Side-chain swaps in a minibinder against a Draconibacterium protein

The target is a predicted nucleotidyltransferase from Draconibacterium.

Target sequence: MSTLPENIIIDFLQKHIAGVYAVYLYGSFANGVTTAESDVDLAFLSEAHITNVAKWKIQEKLAAALNKDVDLVNLKDASVVLRKEIVEKGQLLYSSDRYKTESFEMTTLSMYLDLNETRKDILNDYKEKYGRDPSK

Starting binder sequence: MEPEERERRRPETLLIVKIALKLAKMMGDEESRRALLVARERVKATGDARGVVVILEFQLGEAEKAAENGDESDRVVALALRKMYTMVKEKAQ

Modelled complex:
Amino acid sequence: MSTLPENIIIDFLQKHIAGVYAVYLYGSFANGVTTAESDVDLAFLSEAHITNVAKWKIQEKLAAALNKDVDLVNLKDASVVLRKEIVEKGQLLYSSDRYKTESFEMTTLSMYLDLNETRKDILNDYKEKYGRDPSK
Amino acid sequence: MEPEERERRRPETLLIVKIALKLAKMMGDEESRRALLVARERVKATGDARGVVVILEFQLGEAEKAAENGDESDRVVALALRKMYTMVKEKAQ
């Protein structure tokens, strides 16, 4: 379990990120393997467009409030691989719309599976052409 | 469930069915695929998700068996089905 002040984090992000409807904790704090210097890895979903500059400013304000480094990720800008890691291994701290949040999670896992099928097709084409698997 | 609430939740249930059909194809599970097509029409007509709950429970069981000695794709399929099952089971109550 995390020892972070989760309510402070949730309230802060709700105040500063317009339209936020989900917040995840991931990385070392979600896994319970932390040091004093561990980053707080956070991700969010929002209805609104959040510029990278605005996100950085919010991240730095939160870092100051927590006296810890913060890595804040907008999930809509994240790669499918990172989204899948957060959905699979992260902790959902807050959701104001469970259906929208769960739809994002299901869609993410489906997209990740599509990505895996594409990678399999490339590897199989190579194997058929050269008689061996280049990934091994 | 109130008719208005069932109507609001129908698009989300149909998204679950769409993904479940895809997963049934990936698993080679033709029985679940055929059953999902029938259950989809009931959701379209009335919003009734109870058939979907039953089918997802079966798919999840099959996916979890496959994941025991499977690759990452098998484990992700099982994870997706577990999330979908939990979501639709809560709606049906």
């Amino acid at each position: 379990m995390s020892t972070l002040p989760e309510n402070i984090i949730i309230d802060f992000l709700q105040k500063h990120i317009a339209g936020v409807y989900a917040v995840y904790l991931y990385g070392s704090f979600a896994n319970g393997v932390t040091t004093a210097e561990s980053d707080v890895d956070l991700a969010f979903l929002s209805e609104a467009h959040i510029t990278n500059v605005a996100k950085w400013k919010i991240q730095e304000k939160l870092a100051a409030a927590l006296n810890k480094d913060v890595d804040l990720v907008n999930l809509k800008d994240a790669s499918v691989v990172l989204r899948k890691e957060i959905v699979e291994k992260g902790q959902l701290l807050y959701s104001s719309d469970r259906y929208k949040t769960e739809s994002f999670e299901m869609t993410t896992l489906s997209m990740y599976l599509d990505l895996n099928e594409t990678r399999k097709d490339i590897l199989n084409d190579y194997k058929e052409k050269y008689g061996r698997d280049p990934s091994k | 469930m109130e008719p208005e609430e069932r109507e609001r939740r129908r698009p989300e249930t149909l998204l679950i069915v769409k993904i479940a059909l895809k997963l049934a194809k990936m698993m080679g599970d033709e029985e679940s695929r055929r059953a999902l097509l029938v259950a989809r029409e009931r959701v379209k007509a009335t919003g009734d998700a109870r058939g979907v709950v039953v089918i997802l429970e079966f798919q999840l069981g099959e996916a979890e068996k496959a994941a025991e000695n499977g690759d990452e794709s098998d484990r992700v399929v099982a994870l997706a089905l577990r999330k979908m099952y939990t979501m639709v089971k809560e709606k049906a109550q």

Nothing here is measured in a lab: the structures and the outcomes are all computed predictions.

If binder Met87, which rests in helix 4 against target Tyr99 and Met106, were changed to Arg, would predicted binding suffer? Yes, severely. The mutant cannot be placed reliably on the target, perhaps because a charged group is a poor partner for these largely nonpolar side chains. The starting design remains the running best.

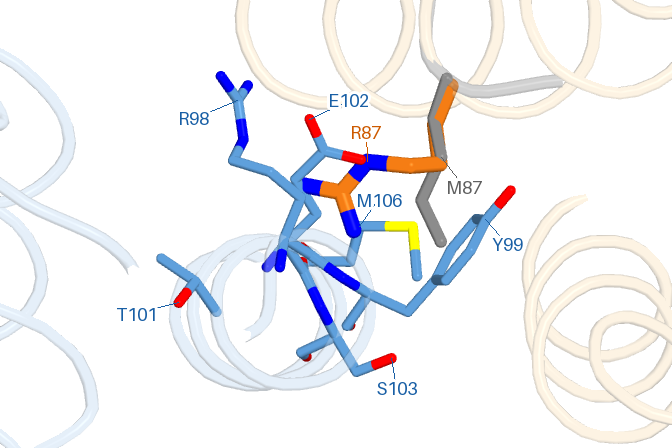
Met87 to Arg near target Tyr99 and Met106, with the old side chain gray, the new one orange and target residues blue. Throughout, dashed lines are the polar contacts of just the one model drawn; the text follows the consensus of the predictions, so the two can differ.

Can you tell whether Arg9 to Ala, at a binder helix 1 position that only grazes target Tyr99, affects binding? It seems to: predicted binding weakens. Ala9 has no consistent partner, and binder Ser73 loses its hydrogen bond to target Asn116. The faint original contact does not readily explain the drop, and Arg9 stays.

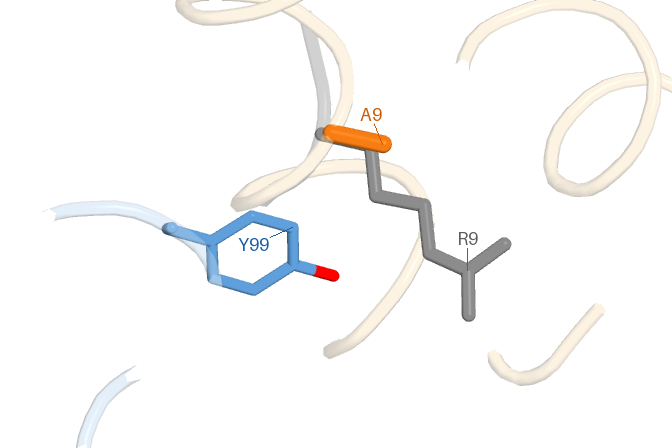
Arg9 to Ala, shown with target Tyr99.

Binder Lys83, in helix 4, forms a salt bridge with target Glu105 and leans on Leu109. Is predicted binding better after Lys83 to Phe, or not? It is far worse, so Lys83 stays. No dependable bound arrangement emerges. A rigid, uncharged ring cannot pair with glutamate and may also crowd the site.

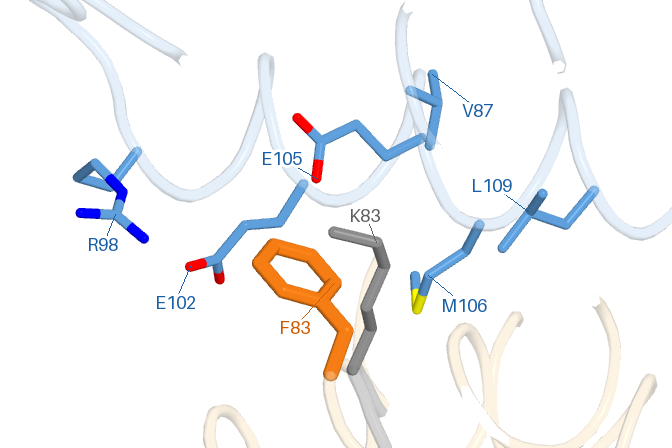
Lys83 to Phe among target Glu102, Glu105 and Leu109.

In helix 1, binder Lys22 hydrogen-bonds to target Ser110 and forms a salt bridge with Asp114. Would Lys22 to Arg hurt predicted binding? Yes, it would, and the swap is dropped. The binder's placement becomes uncertain. Since the positive charge is preserved, arginine's longer reach or broader tip may be the problem.

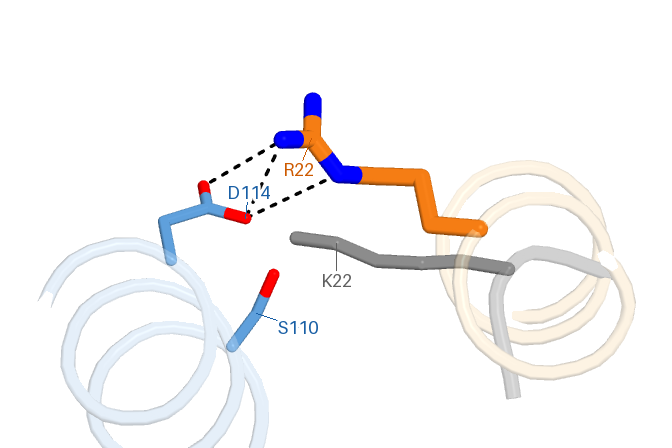
Lys22 to Arg beside target Ser110 and Asp114.

Binder Glu72, in helix 4, makes a salt bridge to target Lys84 and both hydrogen-bonds to and lies against Tyr112. Does Glu72 to Leu affect binding? Apparently so: modelled binding weakens, and Glu72 is retained. The mutant has no trustworthy docked position. Leucine can supply neither polar interaction, which probably accounts for the loss.

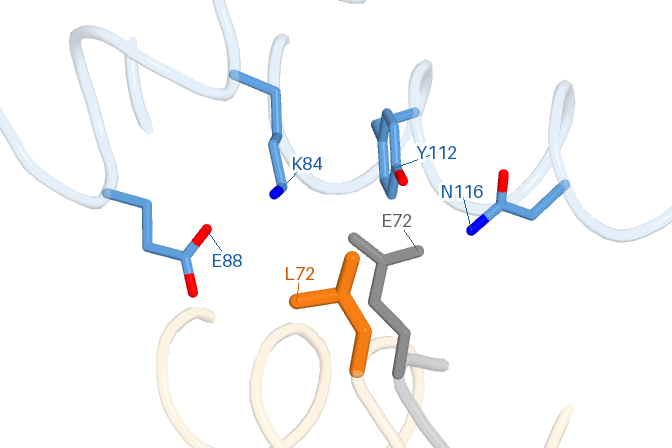
Glu72 to Leu near target Lys84, Glu88 and Tyr112.

Is predicted binding better after Met87 to Leu, where the binder's methionine meets target Tyr99 and Met106? No, it is about the same, and the running best keeps Met87. Leucine holds on to target Tyr99 but not Met106. Set beside the arginine mutant, this suggests that nonpolar character matters more here than exact shape.

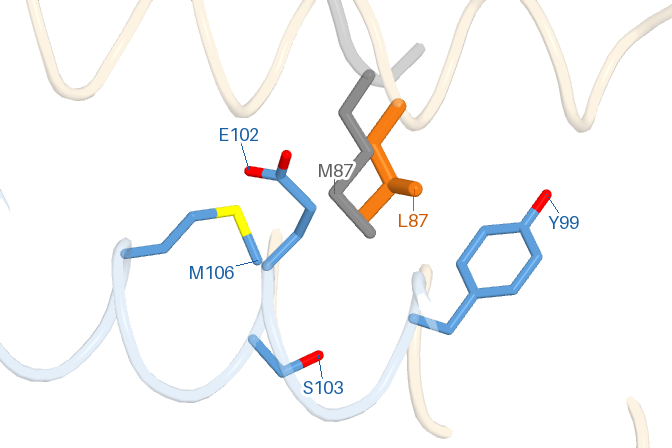
Met87 to Leu beside target Tyr99 and Met106.

Binder Ala80, in helix 4, touches target Leu109. If Ala80 to Phe were made, would predicted binding suffer? Yes, by a large margin, and the swap is set aside. The binder finds no convincing seat on the target, likely because the ring needs more room than this spot offers.

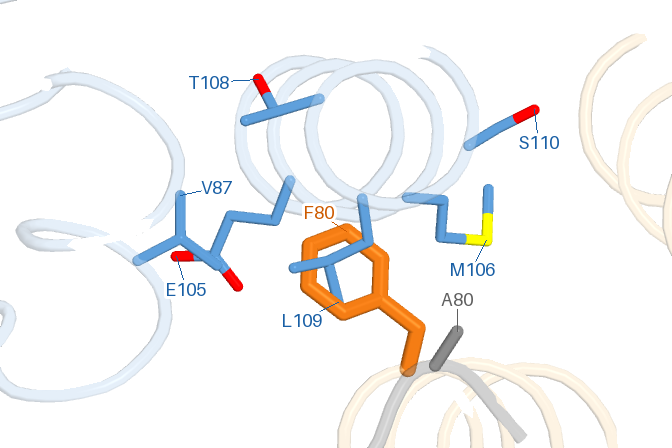
Ala80 to Phe among target Met106, Leu109 and Ser110.

Can you tell whether Val76 to Met matters, given that this binder helix 4 valine nestles among target Leu109, Tyr112 and Leu113? It seems to: predicted binding falls sharply, so Val76 stays. No reliable complex is obtained. The hollow may suit a short, branched side chain and leave no space for a longer one.

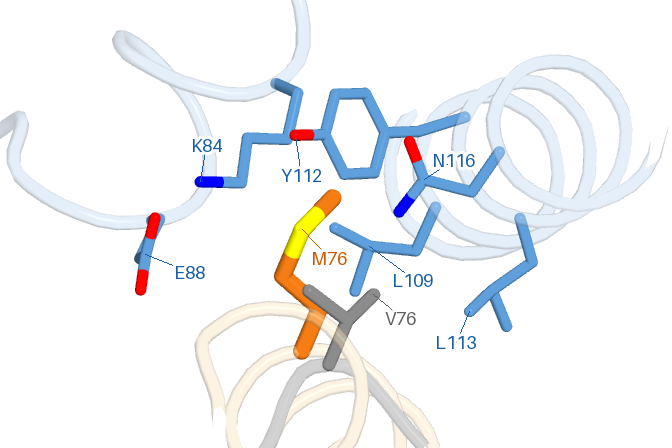
Val76 to Met among target Leu109, Tyr112 and Leu113.

Binder Glu30, in helix 2, has no lasting contact with the target. Is computed binding better after Glu30 to Asp? No, it is essentially unchanged, and the swap is not kept. Asp30 likewise has no partner, which probably explains the tolerance. Elsewhere, binder Ile19 reaches target Ser110, and binder Glu12 comes near the like charge of target Glu102.

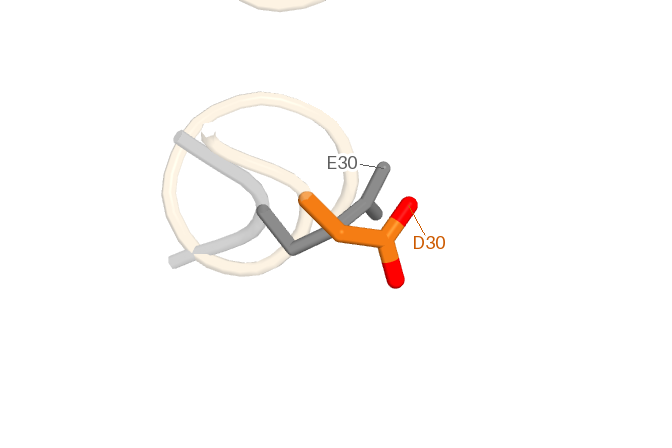
Glu30 to Asp, with no target residue close enough to draw.

Would predicted binding suffer from Ala80 to Ile, which enlarges the binder side chain facing target Leu109? No, it would hold steady, leaving the starting design as the running best. Isoleucine touches target Leu113 as well as Leu109. There appears to be room for more than alanine, though the added contact brings no clear benefit.

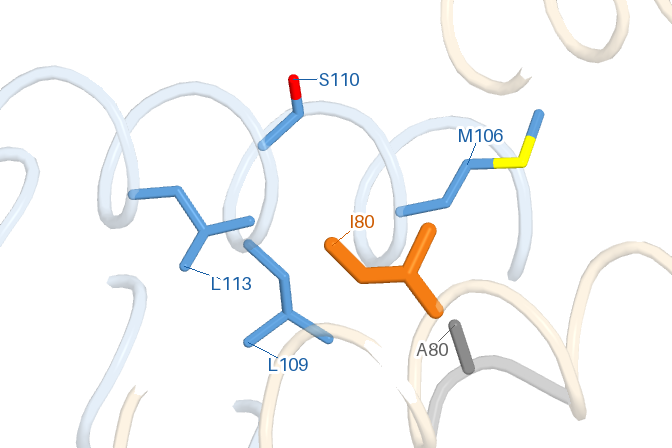
Ala80 to Ile near target Leu109 and Leu113.

Does Ala80 to Leu, at that same contact with target Leu109, affect binding? It seems to: predicted binding improves, and this mutant becomes the running best. Leu80 spans target Met106, Leu109 and Ser110. Binder Lys83 gains a salt bridge to target Glu102, while binder Met26 lets go of target Leu113. Leucine branches farther from the backbone than isoleucine, so it may fill space that isoleucine misses without the bulk of phenylalanine.

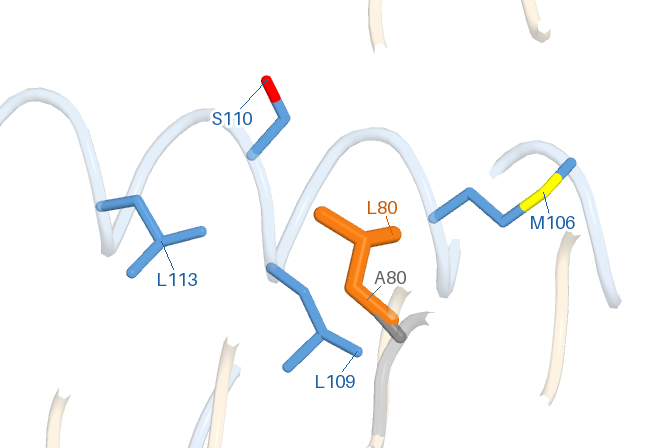
Ala80 to Leu among target Met106, Leu109 and Ser110.

Binder Val77, in helix 4, sits against target Leu113. Is predicted binding better after Val77 to Lys, or not? Better, yes, and Lys77 joins Leu80 in the running best. Lysine keeps the contact with target Leu113, and binder Met26 regains its own. Binder Ser73 loses its hydrogen bond to target Asn116, and binder Lys83 packs less closely with target Glu105. Lysine's charge may suit the acidic target surface near Glu117, although no new salt bridge appears.

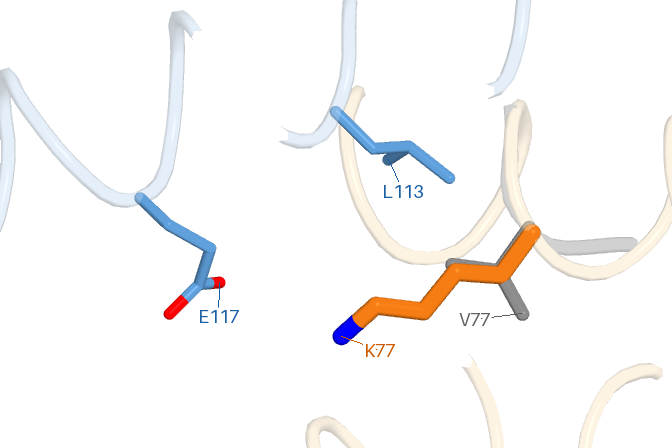
Val77 to Lys beside target Leu113 and Glu117.

Binder Leu80 now covers target Met106, Leu109 and Ser110. If Leu80 to Phe were made, would predicted binding suffer? Yes, badly, and Leu80 stays. As with the earlier phenylalanine at this position, the bound arrangement is uncertain. The same result in two backgrounds supports the idea that the ring is too bulky.

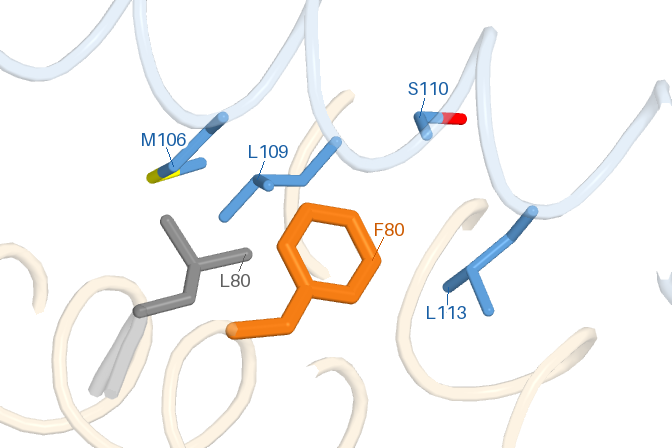
Leu80 to Phe among target Met106, Leu109 and Ser110.

Can you tell whether Leu79 to Asp affects binding, when this binder helix 4 leucine lies against target Glu88 and Leu109? It seems to: predicted binding weakens greatly, so Leu79 is kept. The binder sits differently, with Asp79 making no stable contact. The swap probably both removes nonpolar packing and brings a repelling charge toward target Glu88.

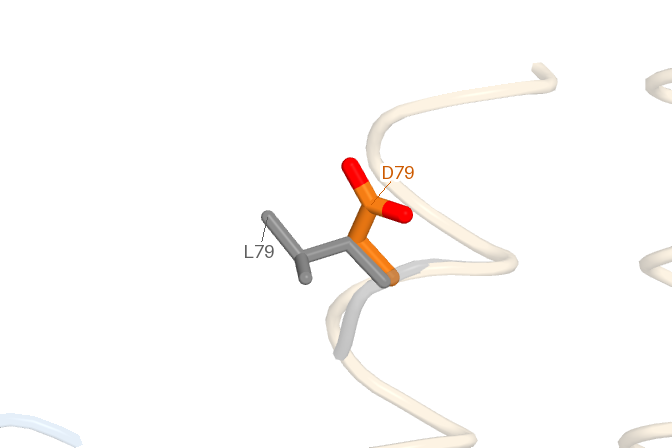
Leu79 to Asp, with no target residue near enough to show.

Binder Glu72 still pairs with target Lys84 and Tyr112, but it also lies near the negative target Glu88. Is predicted binding better after Glu72 to Arg? No, it is worse, and the running best stands. Arg72 puts a positive charge beside target Lys84 and gives up the Tyr112 contacts, while binder Ile19 loses touch with target Met106. Together with the leucine mutant, this suggests that glutamate's interactions outweigh any nearby repulsion.

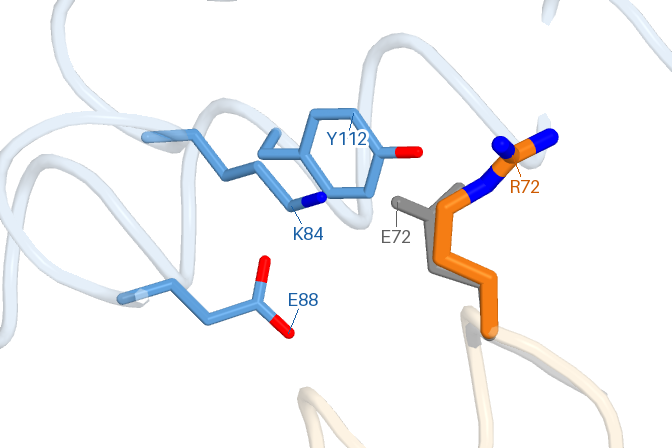
Glu72 to Arg near target Lys84, Glu88 and Tyr112.

In helix 1, binder Glu12 rests on target Tyr99. Would Glu12 to Met harm predicted binding? No, it would actually improve it, and the swap is carried into the running best. Met12 reaches target Tyr99, Ser103 and Met106. Binder Lys83 again packs against target Glu105, and binder Met87 meets target Arg98, though binder Lys91 brings a like charge near that arginine. A flexible, nonpolar chain probably covers this patch better than a charged one.

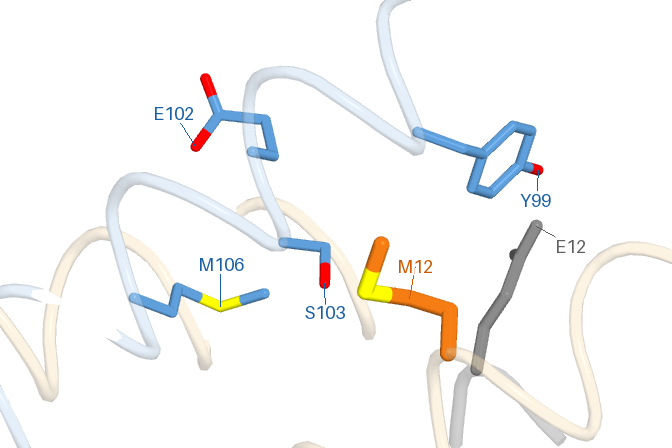
Glu12 to Met among target Tyr99, Ser103 and Met106.

Binder Met26, in helix 1, contacts target Leu113, Asp114 and Glu117. Does Met26 to Asn affect predicted binding? It doesn't appear to, and Met26 stays. Asn26 has no regular partner, and binder Lys22 loses its hydrogen bond to target Ser110 and its packing against Asp114. Binder Ser73 recovers its hydrogen bond to target Asn116. That may compensate, or the methionine's contacts may simply contribute little.

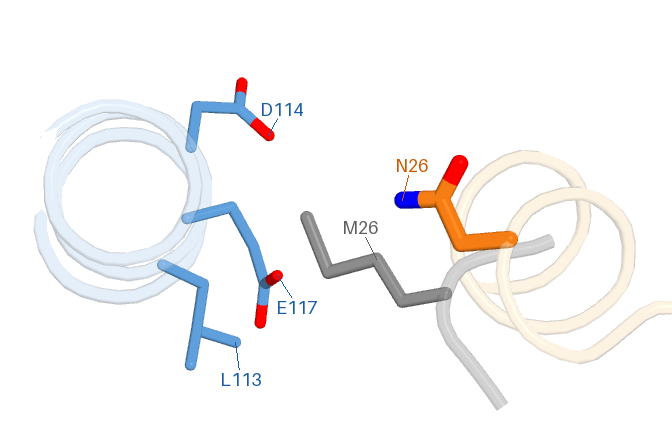
Met26 to Asn near target Leu113, Asp114 and Glu117.

The best design overall carries Ala80 to Leu, Val77 to Lys and Glu12 to Met. It ranks far above the start in predicted binding, and its interface is modelled with confidence.

Final binder sequence: MEPEERERRRPMTLLIVKIALKLAKMMGDEESRRALLVARERVKATGDARGVVVILEFQLGEAEKAAENGDESDRVKALLLRKMYTMVKEKAQ

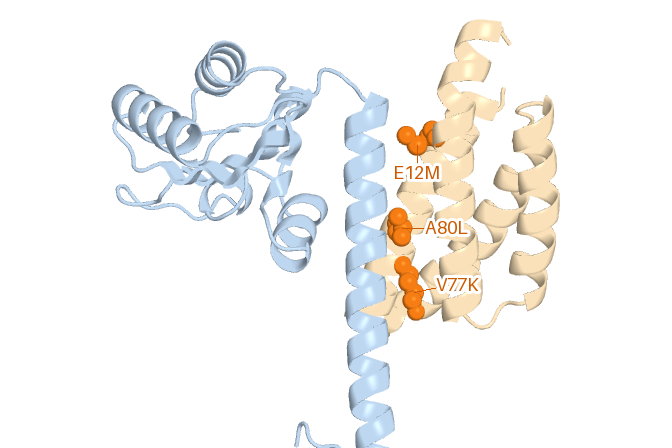
The whole final complex, with the target pale blue, the binder pale orange and the side chains that differ from the start as orange spheres.

The predictions favor a binder that lays helices 1 and 4 along the target's Tyr99, Met106, Leu109, Tyr112 and Leu113, using nonpolar side chains of well-matched size. On the binder, that means methionine at 12, compact valine at 76, leucine at 79 and 80, and methionine or leucine at 87. Around this core they favor complementary charges: binder Glu72 with target Lys84, binder Lys22 with target Asp114, and binder Lys83 with target Glu102 and Glu105. They also prefer lysine to valine at binder position 77 and arginine to alanine at 9, for less clear reasons, while 26 and 30 tolerate the swaps tried.

The binder changes most worth avoiding are phenylalanine at 80 or 83, methionine at 76, aspartate at 79 and arginine at 87, which all carry large predicted costs. Replacing Glu72 with leucine or arginine, or even Lys22 with the similarly charged arginine, is also expected to weaken binding.